# Nanobody variants against a DUF2605 domain-containing protein

The target was a DUF2605 domain-containing protein from Cyanobacteriota, or possibly one domain of it.

Target sequence: MPPDHPDNEADTQATLLAQVLSPLLDDFQYWFQRSLTLLEAGPLQGTSAEDQAKLLTRVQQAMAETQTAASLLAVTDGQVGVDPAQVMHWHALVAECWVVARRHRSLSS

Starting nanobody, with residues numbered sequentially along each chain: DVQLVESGGGLVQAGGSLRLSCAASGFTISDYEMYWGRQAPGKGREWVSGISPFQGRPAYASSVKGRFTISRDNAKNTLYLQMNNLKPEDTALYYCARMTFDSSYNKLHLYWGQGTQVTVSS

Here is the predicted structure of the unmutated complex.
């Protein structure tokens, strides 16, 4: 049965989220590292120096958080999960960094 | 409205290839973590592959690495799964999914399509 309906999806969601957690954390660390590289390379067009510095600090904190979460997952052999609200926060931050990067590119031409 | 519509499934002999498509609407696929999962008869659904937002970094389950390739075409807003060297154990209903956050319940959620059947005969 190939349903997209929720009556079987709750159990499937939990199982699949457990399987994707490690690659998801690796993906966040990859994107945060790329964002740090951009934010540290020099002033960004379209973003004030104050806003750039604040974003840099937030990305540094998120990188530390994701590294800690990945270490706990590895040490506990997957028994410790990650708070979904924290994942949402990391995702929103990646999206924000991407917007800043696109704005910088478009204005630097 | 968010929609994911899979296609490209079918019957294929072992060792063969198929390419699955997932047409997305209601959102831009390059802004989200996108996944392929599959569900064999009588089994739970399992993760197969994922692709990261923006520059599209791929990841694979160990059972398919080296045989399957995830990709996307941002102009067509479509996710793909190229499946090579297919085996009978790859027989499953294949689904694409988007990672999303359900703020109403403070809950991480995978939004799934309807699926496309892949059957690999021995």
């Amino acid at each position: 049965m190939p349903p997209d309906h929720p009556d079987n999806e709750a159990d499937t969601q939990a199982t699949l989220l457990a399987q994707v957690l490690s690659p998801l954390l690796d993906d966040f660390q990859y994107w945060f590292q790329r964002s740090l590289t951009l934010l540290e390379a020099g002033p960004l067009q379209g973003t004030s120096a104050e806003d750039q510095a604040k974003l840099l600090t937030r990305v540094q904190q998120a990188m530390a958080e994701t590294q800690t979460a990945a270490s706990l997952l590895a040490v506990t052999d997957g028994q410790v999960g990650v708070d979904p609200a924290q994942v949402m926060h990391w995702h929103a931050l990646v999206a924000e960094c991407w917007v800043v990067a696109r704005r910088h590119r478009s204005l630097s031409s | 409205d968010v929609q994911l519509v899979e296609s490209g499934g079918g019957l294929v002999q072992a060792g063969g290839s198929l390419r699955l498509s997932c047409a997305a609407s209601g959102f831009t696929i390059s802004d989200y973590e996108m996944y392929w999962g599959r569900q064999a008869p009588g089994k739970g659904r399992e993760w197969v592959s994922g692709i990261s937002p923006f520059q599209g970094r791929p990841a694979y389950a160990s059972s398919v690495k080296g045989r399957f390739t995830i990709s996307r075409d941002n102009a067509k807003n479509t996710l793909y799964l190229q499946m090579n060297n297919l085996k009978p154990e790859d027989t499953a209903l294949y689904y694409c999914a988007r990672m999303t956050f359900d703020s109403s319940y403070n809950k991480l959620h995978l939004y799934w399509g309807q699926g496309t059947q892949v059957t690999v005969s021995s």

All structures and binding outcomes here were computed, and none was measured in an experiment.

## H109→L

Predicted binding improved over the starting design with H109→L, in the binder's CDR3. Histidine had formed a hydrogen bond with target Q13, whereas leucine only grazed that residue. The binder also shifted on the target: its E33 came against target H91, and its N106 gained a hydrogen bond to target D83 and contact with P84. The benefit probably came from this repositioning, since the leucine itself made so little contact. The change was carried forward.

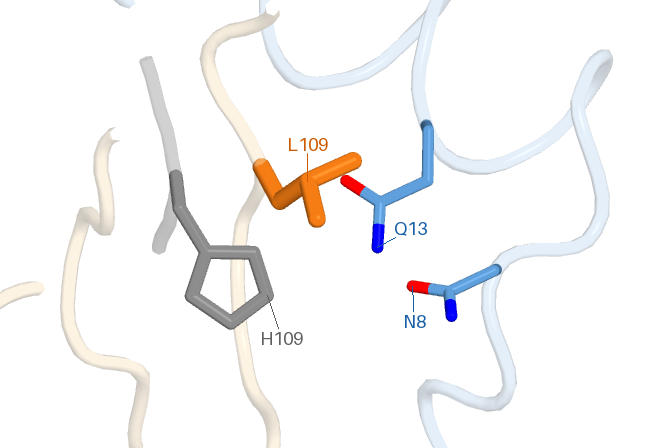
H109→L near target N8 and Q13, with the old side chain in gray, the new one in orange and target residues in blue. These views use one predicted model apiece and draw its polar contacts as dashes; the description keeps to bonds found in a majority of the models.

## L108→N

The CDR3 variant L108→N ranked far worse than the best design so far. Leucine had rested against target L17, P84 and V87, a nonpolar patch that brings together distant parts of the target sequence. With asparagine, the binder could not be placed reliably, so there were no new contacts to interpret. A polar amide is costly to bury without hydrogen-bond partners, which may explain the loss.

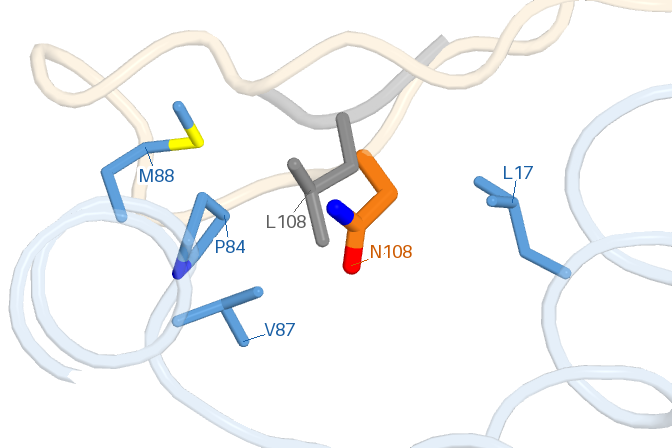
L108→N laid onto the earlier design's pose, with target L17, P84, V87 and M88.

## L108→F

Placing phenylalanine at the same CDR3 position, L108→F, reduced predicted binding. The ring kept leucine's contacts with target L17, P84 and V87 and also reached L21. However, binder N106 lost its hydrogen bond to the backbone of target A85. The larger side chain may have fitted only at some cost to the neighbouring part of the loop, a reminder that added nonpolar contact need not improve an interface.

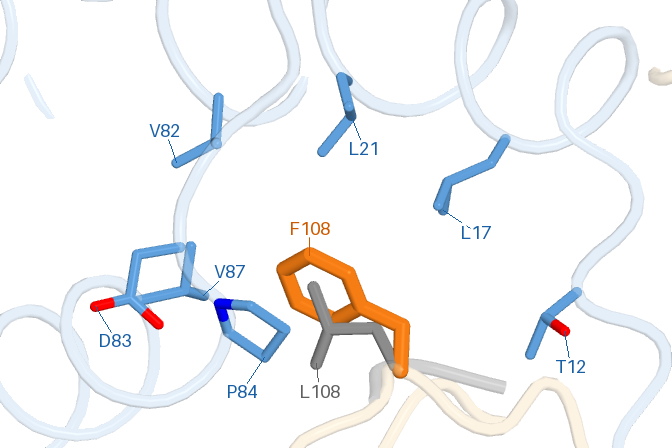
L108→F among target residues including L17, L21, P84 and V87.

## R57→V

In CDR2, R57→V was expected to reduce affinity sharply. Arginine had formed salt bridges with target D26 and D27 while lying against D27 and Y30. Its long, positively charged side chain suited this acidic stretch of helix, and valine offers neither the reach nor the charge. The variant had no dependable modelled position on the target, so that explanation rested on the arginine's contacts alone.

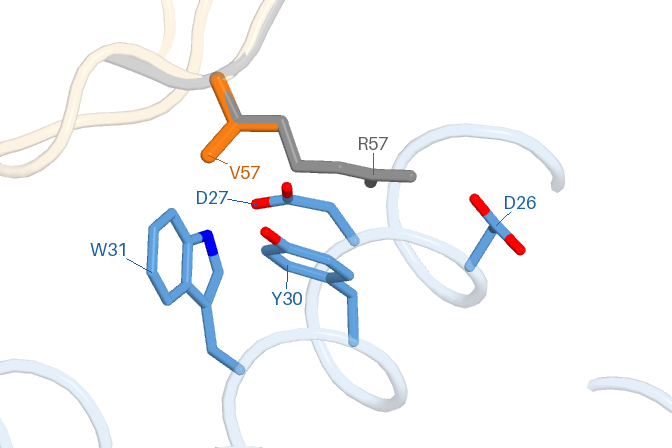
R57→V superimposed on the earlier design's pose, with target D26, D27, Y30 and W31.

## N106→D

The change N106→D, in CDR3, ranked worse. Asparagine had made hydrogen bonds to target D83 and the backbone of A85, and had sat against P84; aspartate kept only a marginal contact with P84. Although similar in shape, aspartate lacks the amide's hydrogen-bond donor and would bring a negative charge near target D83, a likely source of the penalty.

Elsewhere, binder D31 gained a backbone hydrogen bond to target H91, but binder E33 and P53 lost their contacts with that histidine, and binder F101 lost contact with target A85.

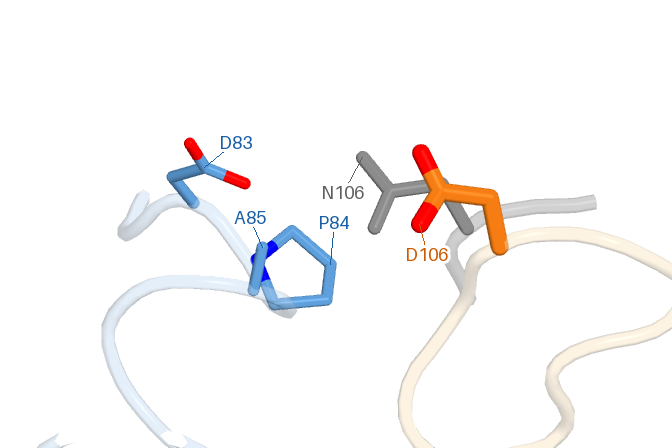
N106→D beside target D83, P84 and A85.

## F101→N

Predicted binding fell with F101→N in CDR3. Phenylalanine had covered target P84, A85 and M88, while asparagine reached only P84. Binder N106 also lost its contact with P84 and its hydrogen bond to the A85 backbone, and a new contact between binder L108 and target V82 did not make up the difference. The ring seemed both to cover a nonpolar surface and to help hold the loop against it.

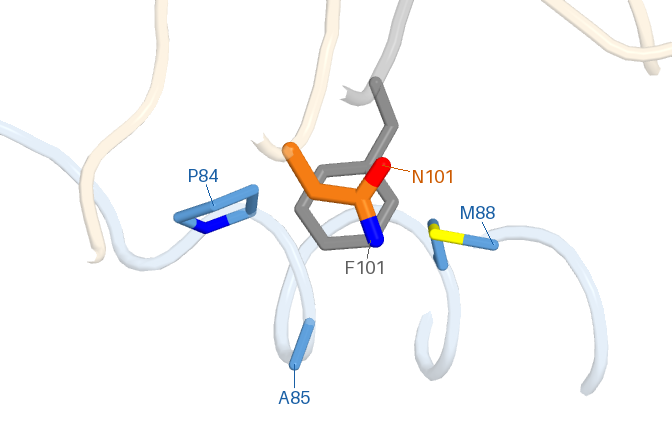
F101→N with target P84, A85 and M88.

## N106→F

With N106→F in CDR3, the design ranked far worse than the best design so far. Phenylalanine's side chain cannot reproduce the hydrogen bonds that asparagine had made to target D83 and the A85 backbone, and it needs considerably more room beside P84. Lost bonding and crowding could both have contributed, but the predicted complex was too uncertain to separate them.

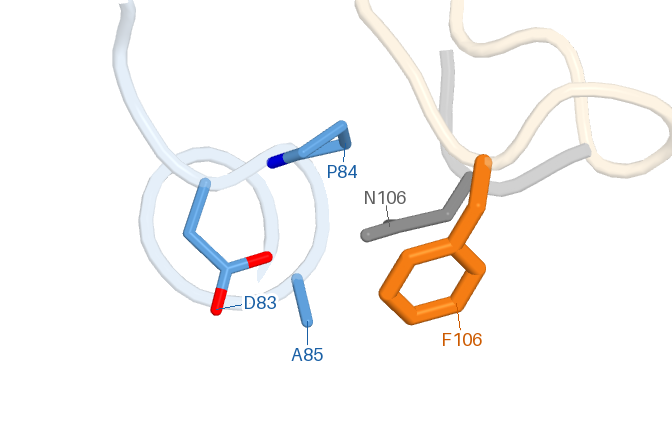
N106→F near target D83, P84 and A85.

## F101→Q

The CDR3 change F101→Q was expected to reduce affinity. Like asparagine, glutamine contacted target P84 without retaining the ring's contacts with A85 and M88. Contacts were also lost between binder E33 and target H91, binder F54 and target A95, and binder N106 and target P84. Since the longer amide also fell short, this site appeared to need a broad nonpolar face as well as reach.

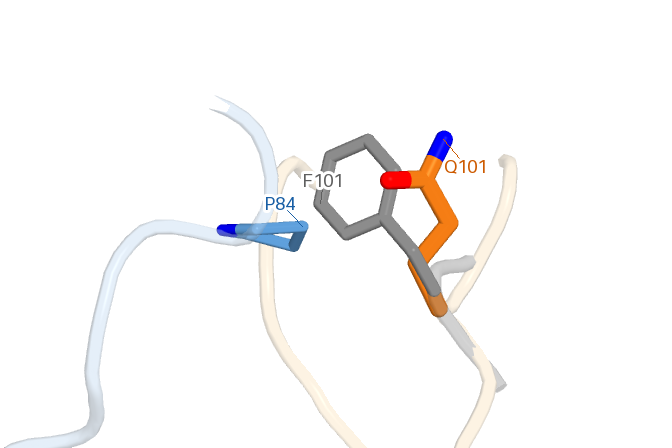
F101→Q beside target P84, with the old binder laid onto the new pose.

## Y35→W

Predicted binding was greatly reduced by Y35→W in CDR1. Tyrosine had lain against target V20, on a helix that several other binder residues also contacted. No trustworthy arrangement of the complex emerged with tryptophan. Its larger ring system may not have fitted the available space, although this variant alone could not distinguish excess bulk from loss of the tyrosine hydroxyl.

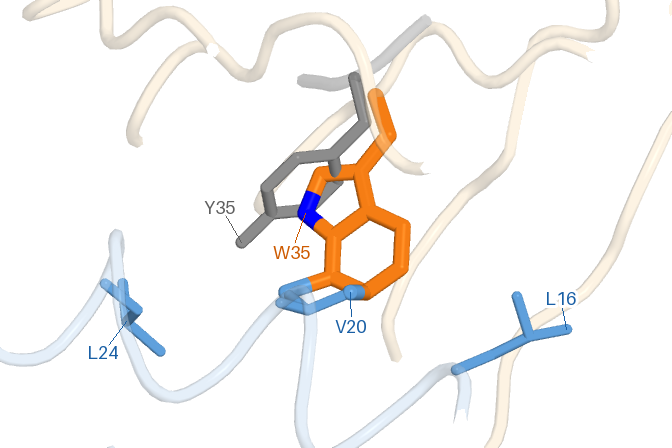
Y35→W with target L16, V20 and L24.

## R57→N

The CDR2 variant R57→N ranked worse. Asparagine stayed against target Y30 and formed a hydrogen bond with D27, but arginine's salt bridges to D26 and D27 were gone. Nearby, binder F54 gained contact with target W31. A neutral polar group apparently replaced part of what arginine supplied, consistent with a milder penalty than valine had incurred.

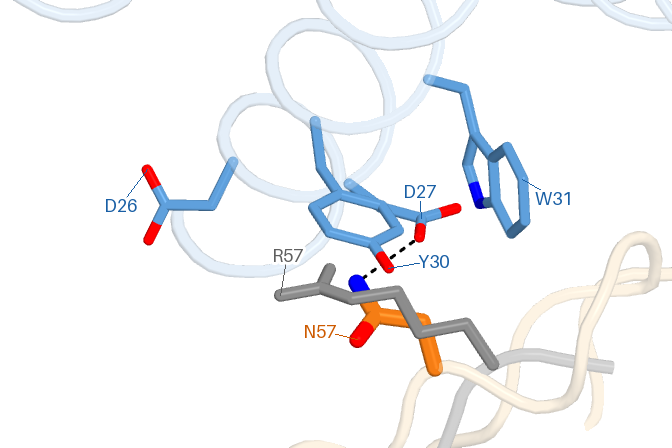
R57→N facing target D26, D27, Y30 and W31.

## L108→V

Shortening the CDR3 side chain with L108→V reduced predicted binding. Valine retained contact with target L17 but no longer reached P84 or V87. Binder N106 lost its hydrogen bonds to target D83 and A85, and the binder's framework residue R45 lost contact with target L16. Taken with the asparagine and phenylalanine variants, this suggested that position 108 needed a nonpolar side chain of about leucine's size to span the patch without disturbing the loop.

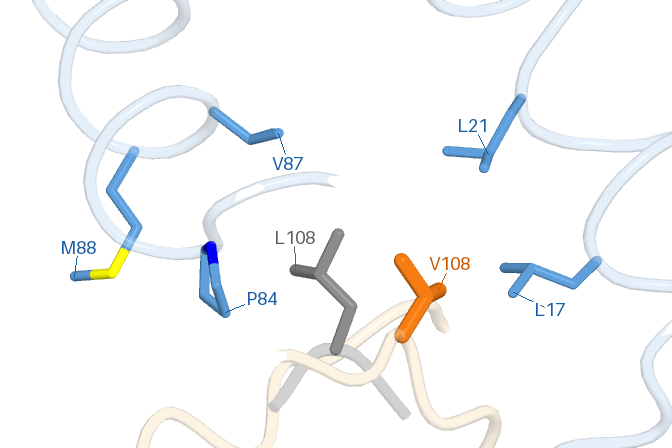
L108→V among target L17, L21, P84, V87 and M88.

## S52→I

Affinity was expected to drop with S52→I in CDR2. In the best design so far, serine made only glancing contact with target D27 and W31. Isoleucine sat more fully against D27, and no contacts changed elsewhere. The contacts gave no firm explanation, though pressing a bulky hydrocarbon against a carboxylate could have displaced water without supplying a polar partner.

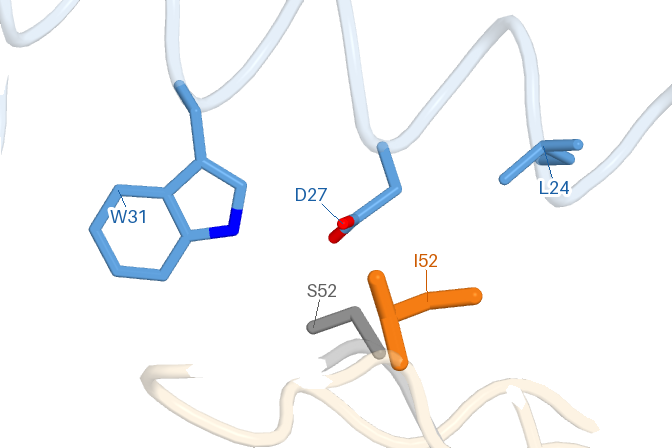
S52→I near target L24, D27 and W31.

## Q55→V

Predicted binding was essentially unchanged by Q55→V in CDR2. Glutamine had contacted target W31 and W98, whereas valine contacted only W31. Giving up the amide and the W98 contact had little net effect, suggesting that neither contributed much. The change was not carried forward, and the best design so far still differed from the start only by H109→L.

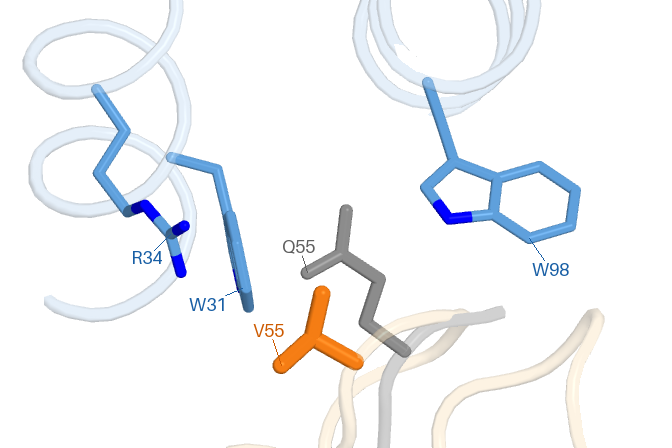
Q55→V with target W31, R34 and W98.

## N106→G

Removing the CDR3 side chain with N106→G gave a variant that ranked worse. Glycine only brushed target P84 and made neither of asparagine's hydrogen bonds to D83 and the A85 backbone. Binder F101 also lost contact with target A85. Aspartate, phenylalanine and glycine differ widely in size and charge, so their shared disadvantage pointed to the value of the asparagine amide.

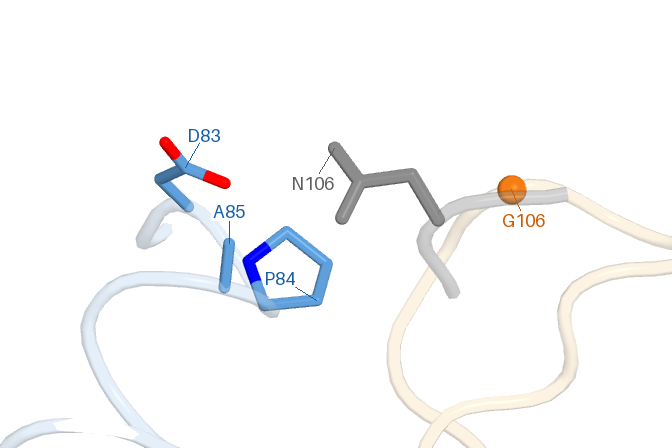
N106→G next to target D83, P84 and A85.

## E33→Y

The CDR1 change E33→Y was expected to enhance affinity. Glutamate had contacted target L24 and H91, but its negative charge lay close to that of target D27. Tyrosine settled against L24, D27 and F28 and formed a hydrogen bond with D27. The binder's framework residue Y95 also gained contact with target L16.

The gain plausibly came from replacing a repulsion with a hydrogen bond while giving the nearby nonpolar residues a ring to lie against. The change joined H109→L in the best design so far.

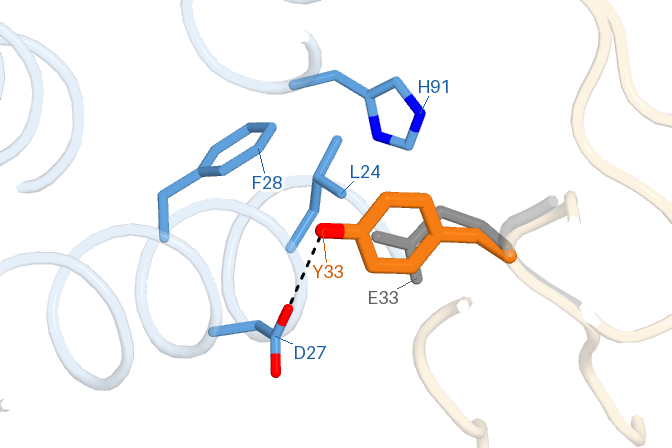
E33→Y among target L24, D27, F28 and H91.

## Q55→G

With Q55→G in CDR2, the variant ranked far better than the best design so far. Glutamine had lain against target W31 and W98, which glycine scarcely reached. The neighbouring binder residue F54, however, gained both a backbone hydrogen bond and close contact with W31. Binder R45 lost a backbone hydrogen bond to target Q19, and contacts of binder R57 with target W31 and binder Y95 with target L16 also disappeared.

Glycine takes up little room and permits backbone angles that other residues disfavor, so it may have let the loop seat F54 more closely. That reading also fitted the neutral outcome with valine, which offers no such freedom. The change was kept alongside E33→Y and H109→L.

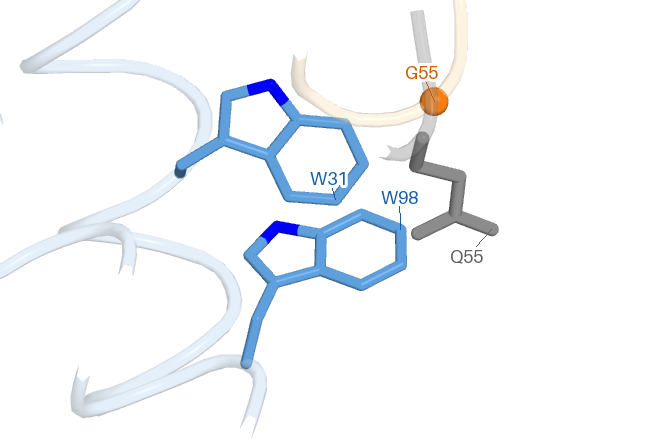
Q55→G beside target W31 and W98.

## R57→A

Predicted binding dropped steeply with R57→A in CDR2. Arginine had still formed salt bridges with target D26 and D27 and rested against Y30, while alanine made no consistent contact with the target. Binder F54 also lost its backbone hydrogen bond to target W31. Both nonpolar replacements at position 57 carried large penalties and asparagine a lesser one, supporting the inference that this site favored a polar partner, preferably a positive one.

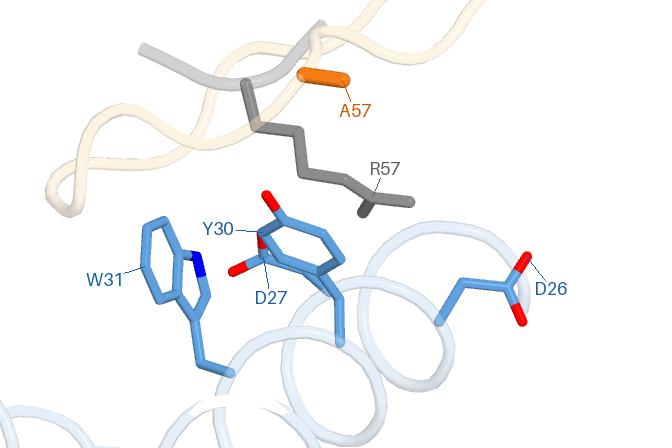
R57→A with target D26, D27, Y30 and W31.

## E33→Y/Q55→G/H109→L

The best design overall carried E33→Y/Q55→G/H109→L. It ranked far better than the starting nanobody, and its interface was predicted with confidence.

Final sequence: DVQLVESGGGLVQAGGSLRLSCAASGFTISDYYMYWGRQAPGKGREWVSGISPFGGRPAYASSVKGRFTISRDNAKNTLYLQMNNLKPEDTALYYCARMTFDSSYNKLLLYWGQGTQVTVSS

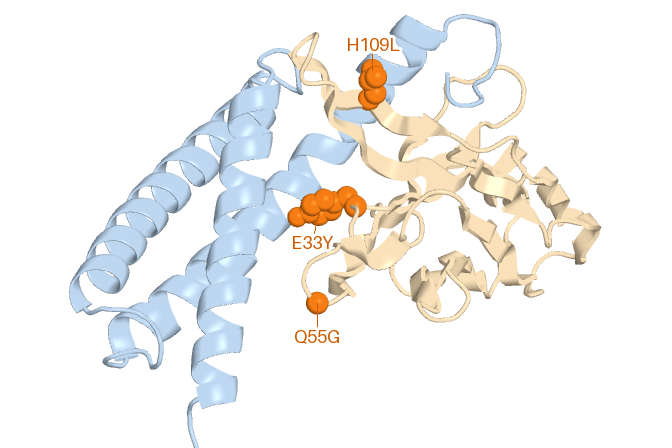
The whole final complex, with the target in pale blue, the binder in pale orange and side chains that differ from the start as orange spheres.

## What the predictions favored against this target

At the acidic target residues D26 and D27, the predictions favored positive charge and hydrogen-bond donors. Binder R57 supplied the salt bridges, while Y33 and the small S52 both hydrogen-bonded to D27 in the final model. Nearby, binder F54 lay against target W31, H91, V94, A95 and W98, and glycine was the preferred neighbour at position 55, apparently because it let that loop settle.

Around target D83 to M88, the preferred CDR3 residues were an aromatic F101, a hydrogen-bonding N106 and a medium-sized nonpolar L108, which also reached target L17. Leucine was favored over histidine at binder position 109, probably through its effect on the binder's placement. Binder Y35 and the framework residues R45, W47 and W112 lined the target helix from T12 to P23, although those framework positions, like F54, were never varied.

The predictions argued against acidic binder residues near target D27 or D83, amides in place of F101 or L108, and any of the tested replacements for R57 or N106. They also disfavored the bulkier side chains tried at binder positions 35, 52 and 108, and a shorter one at 108.